The target was a protein with a dinitrogenase iron-molybdenum cofactor biosynthesis-like domain, and the chain used here may be only one domain of it. The site was made mostly of loops, together with a stretch of strand and a small part of a helix. The binder was a nanobody of 118 residues.

Target sequence: MKICITSRGTDLFSQCDPRFGRCPYFVIVDHDSMSFEALENPGPLAEGGAGIKAAQALTALNVDVLLTGNMGPNASSVLDAAGIKVYTGIEGTVEDTVSQYRKGQLDLIGDATTSTQHKINSGSKPELSGPKCNKRQ

Starting nanobody sequence: EVQLVESGGGVVQPGGSLRLSCAASGFTSSTQGYAWYRQAAGIERELIASWSNNGYITYVDSVKGRFTISRDNSENTMYLQMNSLRAEDTGLYYCARHDSSGVGRLYWGQGTLVTVSS

In silico complex, binder last:
């Protein structure tokens, strides 16, 4: 199983980068052996559509899983069509993100319609109460 | 012919200190990433401290403020200074280092045993 992590550097101890389209590197890790390869992300050089460019490049790499922080809907659609599972919530080093994935501590995109993090606070958010304070759902 | 040899493990009382060493040979690059891992009985090795090939240093929360990684460029040796040791720090400590930037794998030493008990 090949795992891609968005990264600021080129090794397992480098800081991960939450930006899918704008990160400088993809670190591709073989989950079983932990061998790795770093590749430059073409997204930062794109004149608009960095996420799409990055997603297209990633689909050519036979990657099963992507670990990242944020991603636009167009890039997400490209990766979903390629059968790549995308997880968010990465922190720390590239190595840390693989550990977080093994422990089930990351959030699967595409199943994010559960929206548990955002939905819960809508009830506690005081309405802007300015106009009528009627809540919308 | 790449080798990593850890030393400095032993038995120490809670609150004590140890300094682990990792002598590296067979590496040609002057700037490479390295890390210290710890393995308690019956569980996977865990990364506890690391130094990336571009200078990014991390510690896990359980050792932060107590452990310090360092290196001696003239001796090609990496160190882990462990202070305020606790029973939970007992385990086999491994030094790890990758062989090149960009495309690589980790090389491991045999480990050095640290036992924290009264």
């Amino acid at each position: 199983m090949k795992i891609c992590i968005t990264s600021r550097g080129t090794d397992l101890f480098s800081q991960c980068d939450p930006r899918f389209g704008r990160c400088p590197y993809f670190v591709i890790v073989d989950h079983d052996s932990m061998s790795f390869e770093a590749l430059e992300n073409p997204g930062p050089l794109a004149e608009g559509g960095a996420g799409i460019k990055a997603a297209q490049a990633l689909t050519a790499l036979n990657v099963d899983v992507l670990l990242t922080g944020n991603m636009g809907p167009n890039a997400s659609s490209v990766l979903d069509a390629a059968g790549i599972k995308v997880y968010t919530g990465i922190e720390g080093t590239v190595e840390d993100t693989v550990s977080q994935y093994r422990k089930g501590q990351l959030d699967l995109i595409g199943d994010a319609t559960t929206s548990t993090q955002h939905k819960i606070n809508s009830g506690s958010k005081p309405e802007l109460s300015g106009p009528k304070c009627n809540k919308r759902q | 012919e790449v080798q990593l040899v850890e030393s400095g493990g032993g038995v120490v009382q809670p609150g004590g200190s140890l300094r682990l060493s990792c002598a590296a040979s067979g590496f040609t690059s002057s700037t490479q990433g390295y890390a210290w891992y710890r393995q308690a009985a019956g569980i996977e090795r865990e990364l506890i401290a690391s130094w990336s090939n571009n200078g990014y240093i991390t510690y896990v929360d359980s050792v932060k403020g107590r452990f310090t990684i360092s290196r001696d460029n003239s001796e090609n040796t990496m160190y882990l200074q462990m202070n305020s040791l606790r029973a939970e720090d007992t385990g086999l400590y491994y030094c790890a280092r990758h062989d090149s930037s960009g495309v690589g794998r980790l090389y491991w030493g045999q480990g050095t045993l640290v036992t924290v008990s009264s």

Numbering ran sequentially along each chain and did not follow an antibody scheme. Every structure and outcome here came from computation, and none was measured in an experiment.

In the starting model, Phe13 in a target loop lay against binder residues from all three complementarity-determining regions (CDRs): Ala35 in CDR1, Ser50 and Ser52 in CDR2, and His98 and Leu106 in CDR3. The binder's Gly102 and Gly104 formed backbone hydrogen bonds with the target's Ala38 and Phe36, respectively. Each step made one change to the reference, meaning the best design so far, which at first was this starting nanobody.

The first step was N53R in CDR2. Asn53 hydrogen-bonded to the target's Thr10 and rested against Asp11, with which it also shared a backbone hydrogen bond. Under N53R, predicted affinity for the target fell sharply. The variant could not be placed reliably on the target, so its contacts were unknown. A long arginine probably could not reproduce the close polar fit of a short amide.

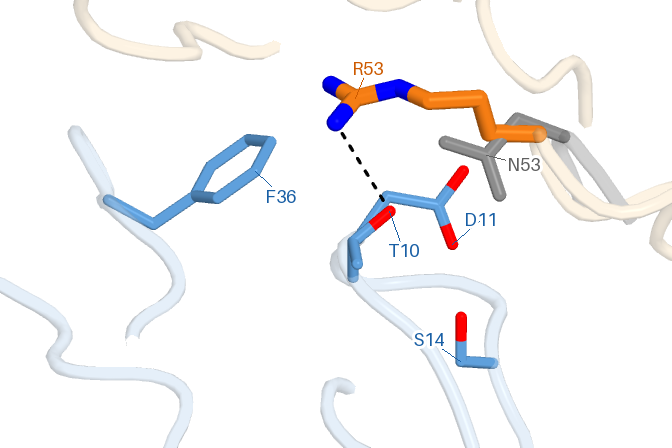
N53R, with the old side chain in gray, the new one in orange, and target residues Thr10, Asp11, Ser14 and Phe36 in blue. In every panel, a dashed line is a polar contact in that particular model; a bond that most other predictions lack is treated as absent in the text.

Y34I replaced a CDR1 tyrosine that only grazed the target's Phe13. Carrying Y34I, the modelled complex appeared as stable as the reference. Isoleucine made equally marginal contact, and the binder's Ser52 gained packing against the target's Ser14. The aromatic ring seemed to matter little to the interface, and the reference kept Tyr34.

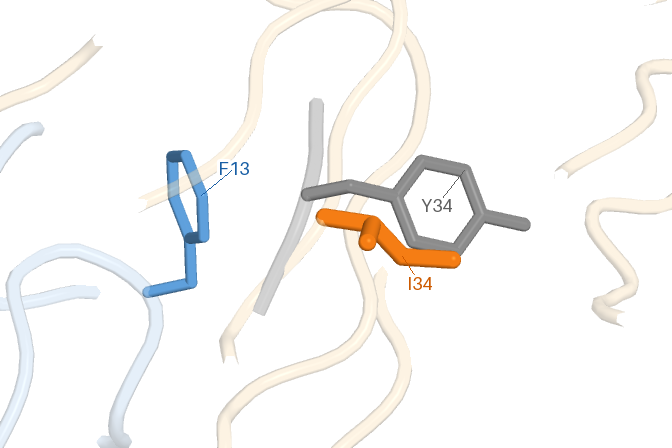
Y34I beside the target's Phe13.

Y56R altered a CDR2 tyrosine that lay against the target's Ser14 and Gln15. The Y56R variant was predicted to perform worse than the reference. No dependable binding geometry emerged, although one plausible reading was that a flat ring covered this loop better than a flexible, charged chain.

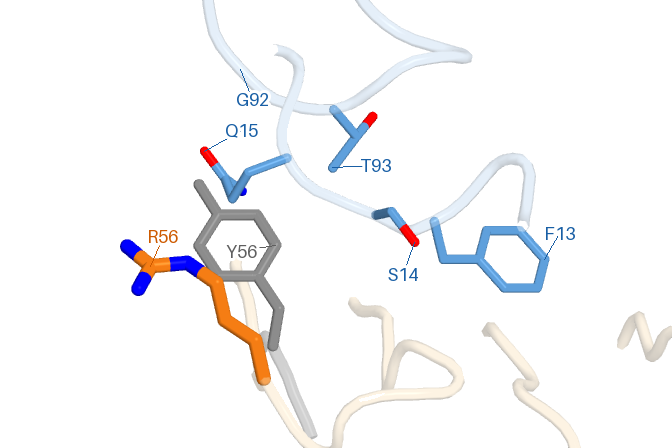
Y56R with target residues Phe13, Ser14, Gln15, Gly92 and Thr93.

G33R added a long side chain in CDR1, where Gly33 lightly brushed the target's Asp11 and Phe13. For G33R, the computed verdict on binding was strongly unfavorable. The variant had no trustworthy pose. A glycine with little contact can still matter by leaving room, and arginine may have crowded the target loop.

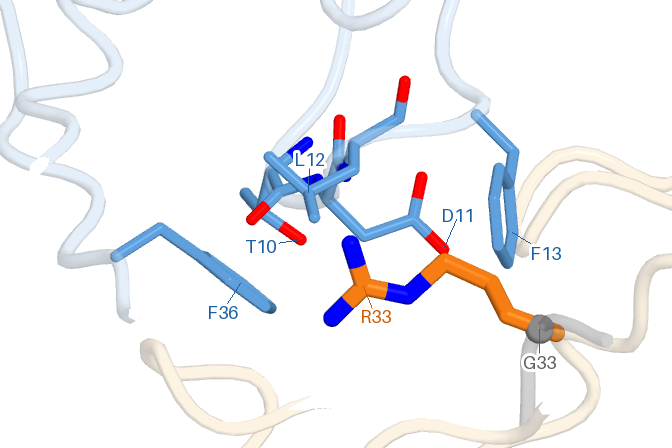
G33R laid onto the reference pose, with target residues Thr10 to Phe13 and Phe36.

S52T added a methyl group to Ser52, one of the CDR2 residues against the target's Phe13. With this change, expected affinity dropped steeply, and the position of the binder became uncertain. Threonine retained the hydroxyl, so the likely difficulty was the extra bulk of a branch close to the backbone.

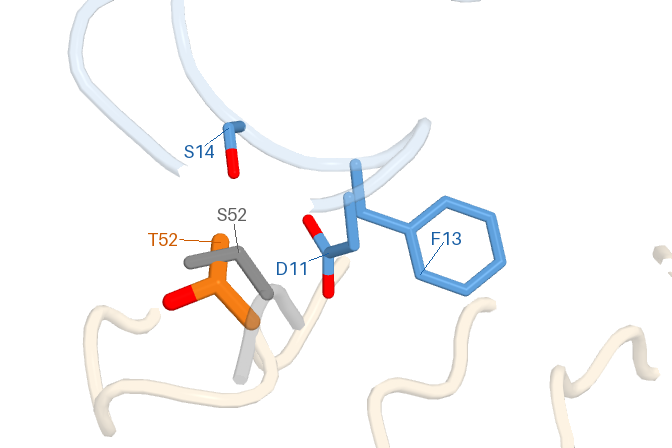
S52T with target residues Asp11, Phe13 and Ser14.

S52R exchanged the same serine, and its contact with the target's Phe13, for a long cationic residue. The predicted complex carrying S52R appeared far less stable than the reference. There was no reliable structure to inspect, but a shortage of space would explain this result as well as the previous one.

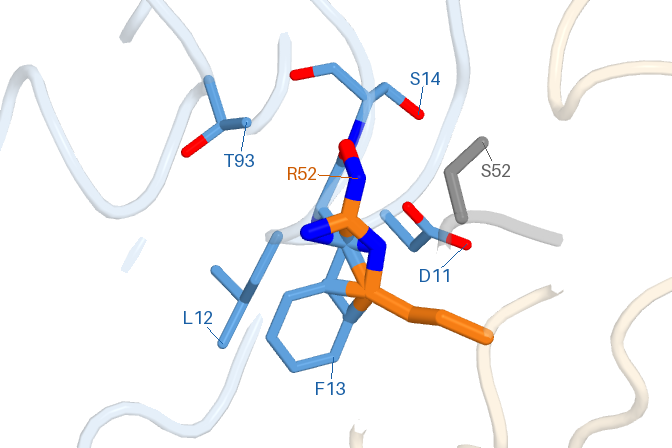
S52R with target residues Asp11 to Ser14 and Thr93.

S52L put a hydrophobic side chain where the serine met the target's Phe13 ring. Against the target, the S52L variant performed far worse than the reference in the prediction, again without a well-defined pose. Leucine often suits an aromatic neighbor, but three chemically different replacements had now fared alike. All were larger than serine, which pointed to size as the constraint.

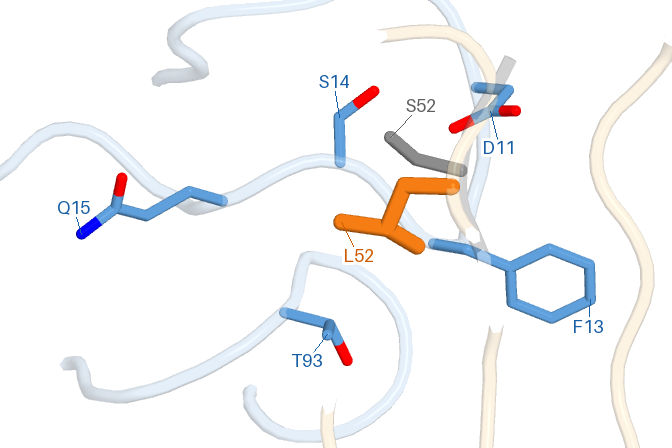
S52L laid onto the reference pose, with target residues Asp11, Phe13, Ser14, Gln15 and Thr93.

G104P changed the CDR3 glycine whose backbone was hydrogen-bonded to that of the target's Phe36. The predicted effect on binding was unfavorable. The binder shifted, and Pro104 lay against the target's Gln15 instead. The binder's Ser52 lost its packing with the target's Phe13, as did Tyr56 with Gln15. Proline has no amide hydrogen and restricts the backbone, and either property could have disrupted pairing with the strand.

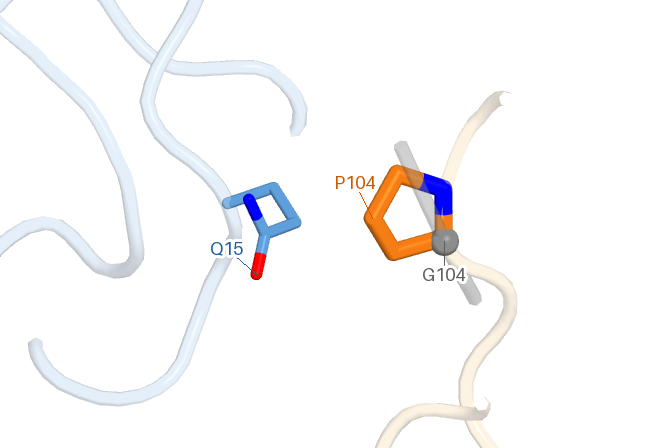
G104P near the target's Gln15, with the reference binder laid onto the variant's pose.

R105Q removed the charge from the next CDR3 residue, an arginine that leaned on the target's Ser35. Under R105Q, predicted affinity held steady. Gln105 only skimmed the target's Phe36, while Tyr37 in the binder's framework gained a hydrogen bond to the target's Glu95. The positive charge seemed dispensable, but with no clear gain the reference stayed as it was.

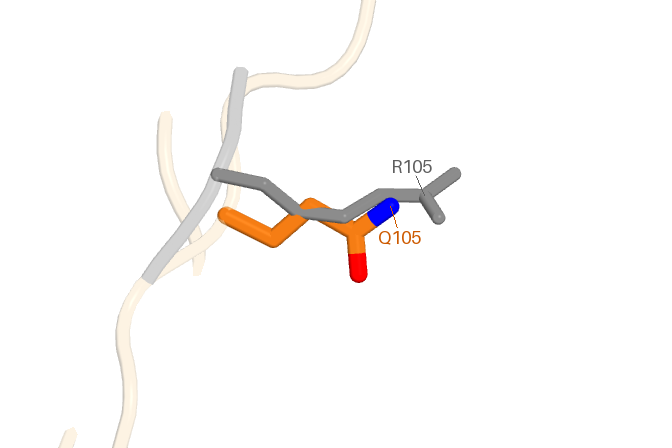
R105Q, with the reference binder laid onto the variant's pose and no target residue near enough to be drawn.

H98I replaced a CDR3 histidine that hydrogen-bonded to the target's Asp11 and packed against Asp11, Phe13 and Phe36. Carrying H98I, the modelled complex appeared more stable, and this variant became the reference. Ile98 gave up the hydrogen bond but kept all three packing partners. Elsewhere, the binder's Tyr37 bonded to the target's Glu95, and its Ser52 and Val103 met the target's Ser14 and Ser35, respectively, while its Leu106 lost contact with the target's Leu12. A nonpolar side chain probably suited the two phenylalanines well enough to outweigh the lost bond.

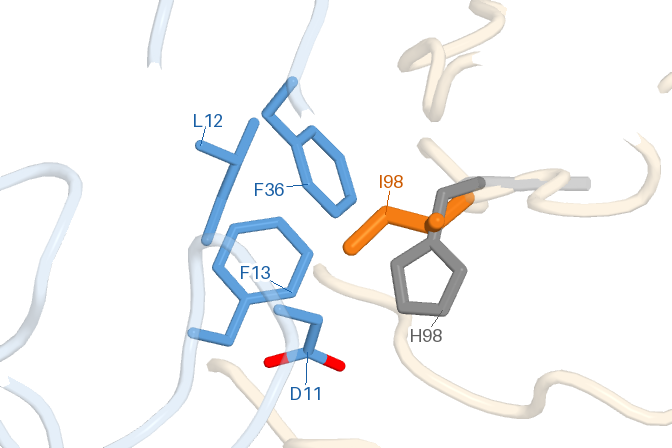
H98I with target residues Asp11, Leu12, Phe13 and Phe36.

With Ile98 in place, S50R changed the other CDR2 serine that bordered the target's Phe13. The S50R variant was predicted to perform far worse than the reference, and it could not be positioned with confidence. Although the site included the acidic Glu95 and Asp96, any attraction to them was presumably outweighed by crowding around Phe13.

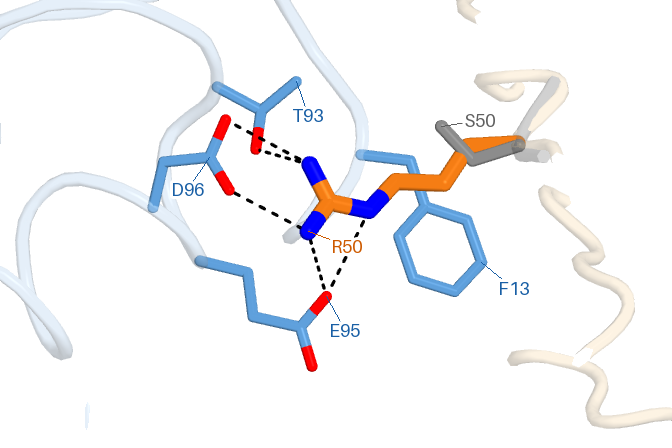
S50R with target residues Phe13, Thr93, Glu95 and Asp96.

Y56S removed the ring of the binder's Tyr56, which in this reference covered the target's Ser14, Gln15 and Thr93. The computed verdict on Y56S was unfavorable. Ser56 made no consistent contact with the target, and a new hydrogen bond from the binder's Thr58 to the target's Gln15 did not make up the difference. Neither arginine nor serine had matched tyrosine, which suggested that its broad ring was the useful feature.

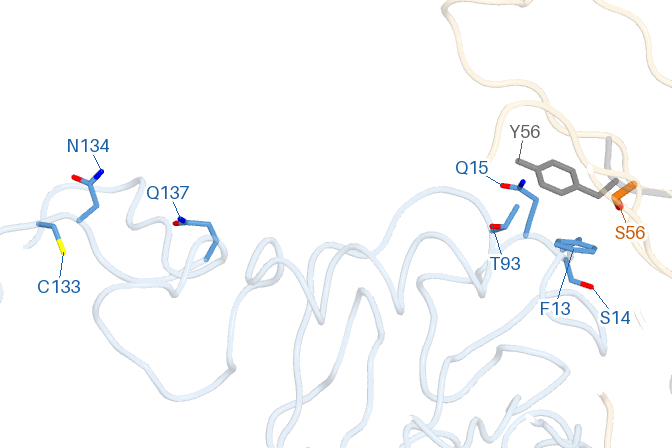
Y56S with target residues including Phe13, Ser14, Gln15 and Thr93.

G33Y placed an aromatic ring at the CDR1 glycine, which was still in faint contact with the target's Asp11 and Phe13. Under G33Y, predicted affinity went down a long way, and no credible pose was found. As with arginine here, the simplest inference was that a large side chain did not fit, although the loop may also have needed glycine's backbone freedom.

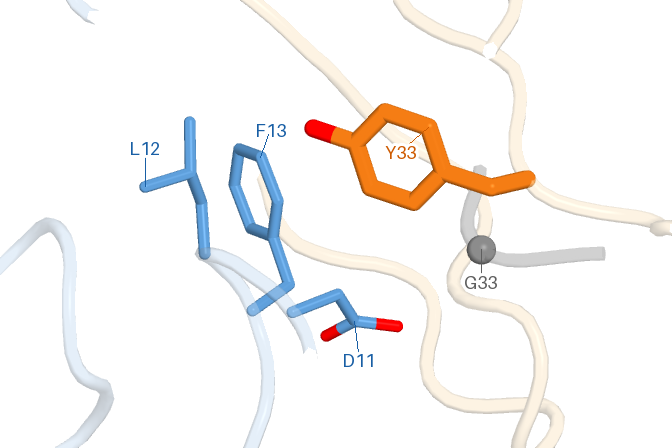
G33Y with target residues Asp11, Leu12 and Phe13.

N54D turned an amide into a carboxylate in CDR2, where Asn54 only just reached the target's Arg8, Gly9 and Ser14. The computed complex carrying N54D appeared more stable than the reference, and the change was carried forward with H98I. Asp54 kept the same light contacts, and the binder's Thr58 gained packing against the target's Thr93. Attraction to the target's Arg8 was a reasonable explanation, since charges act over a distance, but no salt bridge was seen.

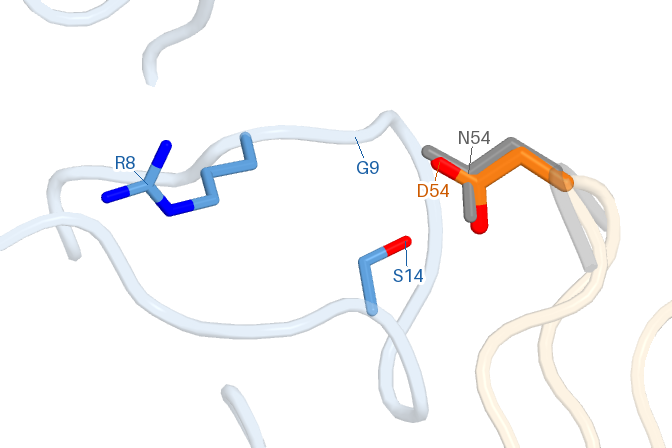
N54D with target residues Arg8, Gly9 and Ser14.

R105G removed the whole side chain of the binder's Arg105, which by now only brushed the target's Ser35 and Phe36. In the prediction, the R105G variant performed worse than the reference. Gly105 made slight contact with the target's Met34, Ser35 and Phe36. The binder's Asn53 gained a hydrogen bond to the target's Asp11, and its Leu106 regained the target's Leu12. These contacts did not explain the decline. Because glutamine had been tolerated, glycine may have left CDR3 too flexible.

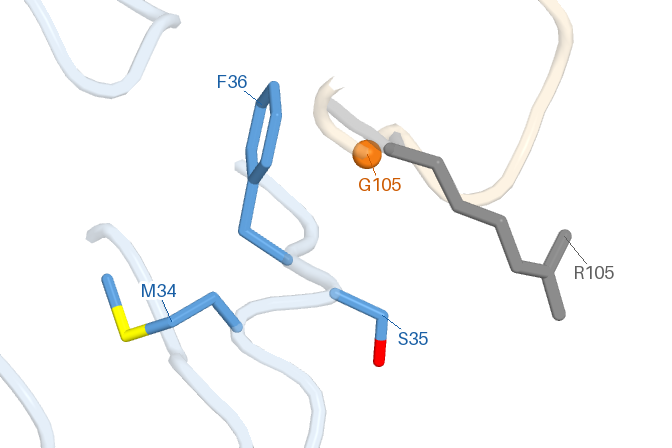
R105G with target residues Met34, Ser35 and Phe36.

G104Y added a ring to the CDR3 glycine that paired with the backbone of the target's Phe36. The modelled verdict on binding was unfavorable. Tyr104 kept the backbone hydrogen bond and even packed against Phe36, so the contacts gave no clear reason. The loop may have preferred a conformation that glycine adopts more easily.

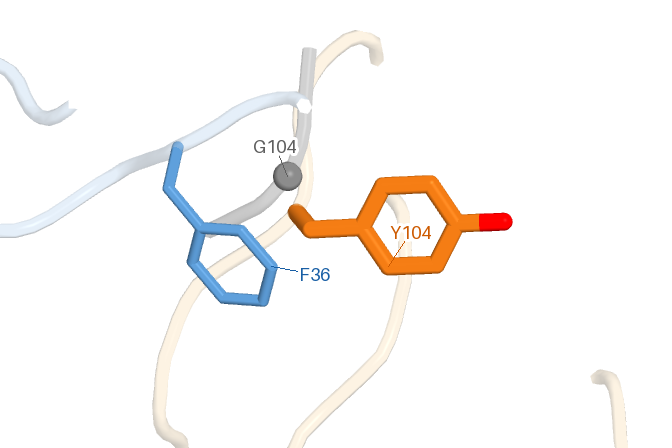
G104Y beside the target's Phe36.

G104R put arginine at the same backbone contact with the target's Phe36. Under G104R, expected affinity went down. Arg104 preserved that bond, packed against Phe36 and hydrogen-bonded to the backbone of the target's Thr10. However, the binder shifted, so that its Tyr56 left the target's Ser14 and its Thr58 left Thr93. Proline, tyrosine and arginine had each made new contacts yet ranked below glycine, consistent with a position where backbone geometry mattered most.

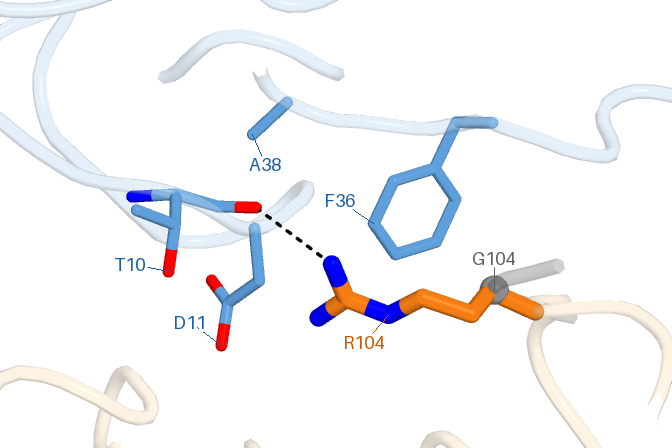
G104R with target residues Thr10, Asp11, Phe36 and Ala38.

T58S removed a methyl group from the CDR2 threonine that rested on the target's Thr93. The T58S variant was predicted to perform better than the reference, and it was kept. Ser58 made only glancing contact with Thr93, so the contacts did not account for the gain. The smaller residue may have let its neighbors settle more comfortably.

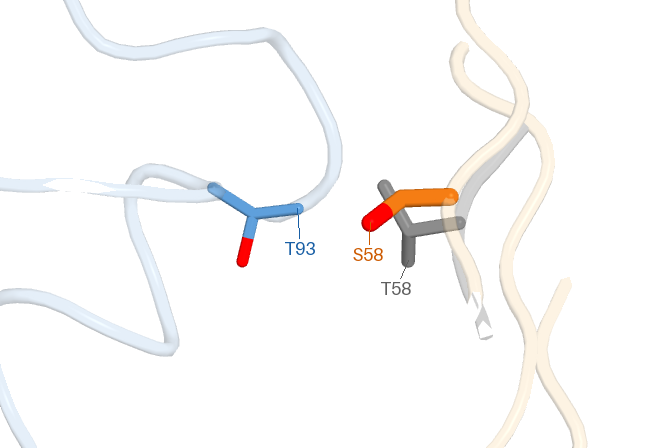
T58S beside the target's Thr93.

The best design of the series carried H98I, N54D and T58S. It ranked far above the start in predicted binding, and its interface was modelled with confidence.

Final nanobody sequence: EVQLVESGGGVVQPGGSLRLSCAASGFTSSTQGYAWYRQAAGIERELIASWSNDGYISYVDSVKGRFTISRDNSENTMYLQMNSLRAEDTGLYYCARIDSSGVGRLYWGQGTLVTVSS

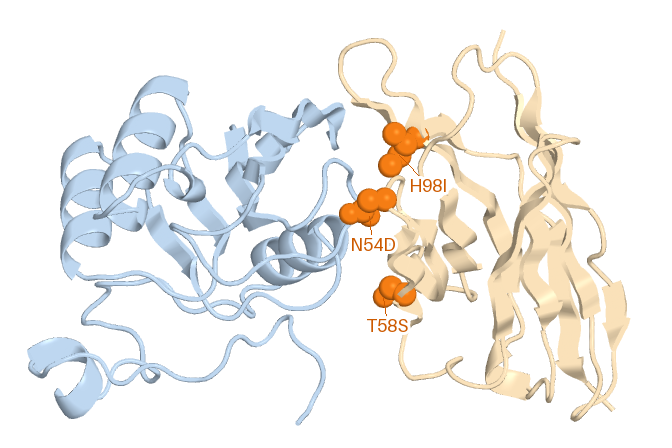
The whole final complex, with the target in pale blue, the binder in pale orange, and the side chains that differ from the start as orange spheres.

Taken together, the predictions favored a close fit around the target's Phe13, provided by the binder's Ala35, Leu47, Ser50, Ser52, Ile98 and Leu106. Binder positions 33, 50 and 52 did best with their small residues, while position 98 did better with hydrophobic isoleucine than with histidine. Around this center, the preferred binder had a short amide at 53 for the target's Thr10 and Asp11, an aromatic ring at 56 over Ser14, Gln15 and Thr93, and glycine at 104 to pair with the backbone of Phe36.

At the margins of the interface, the predictions favored aspartate at binder position 54 and serine at 58, and they tolerated isoleucine at 34 and glutamine at 105. The changes to avoid were added bulk beside the target's Phe13, even one methyl group at binder position 52, along with arginine at 53, loss of the ring at 56, replacement of Gly104, and glycine at 105.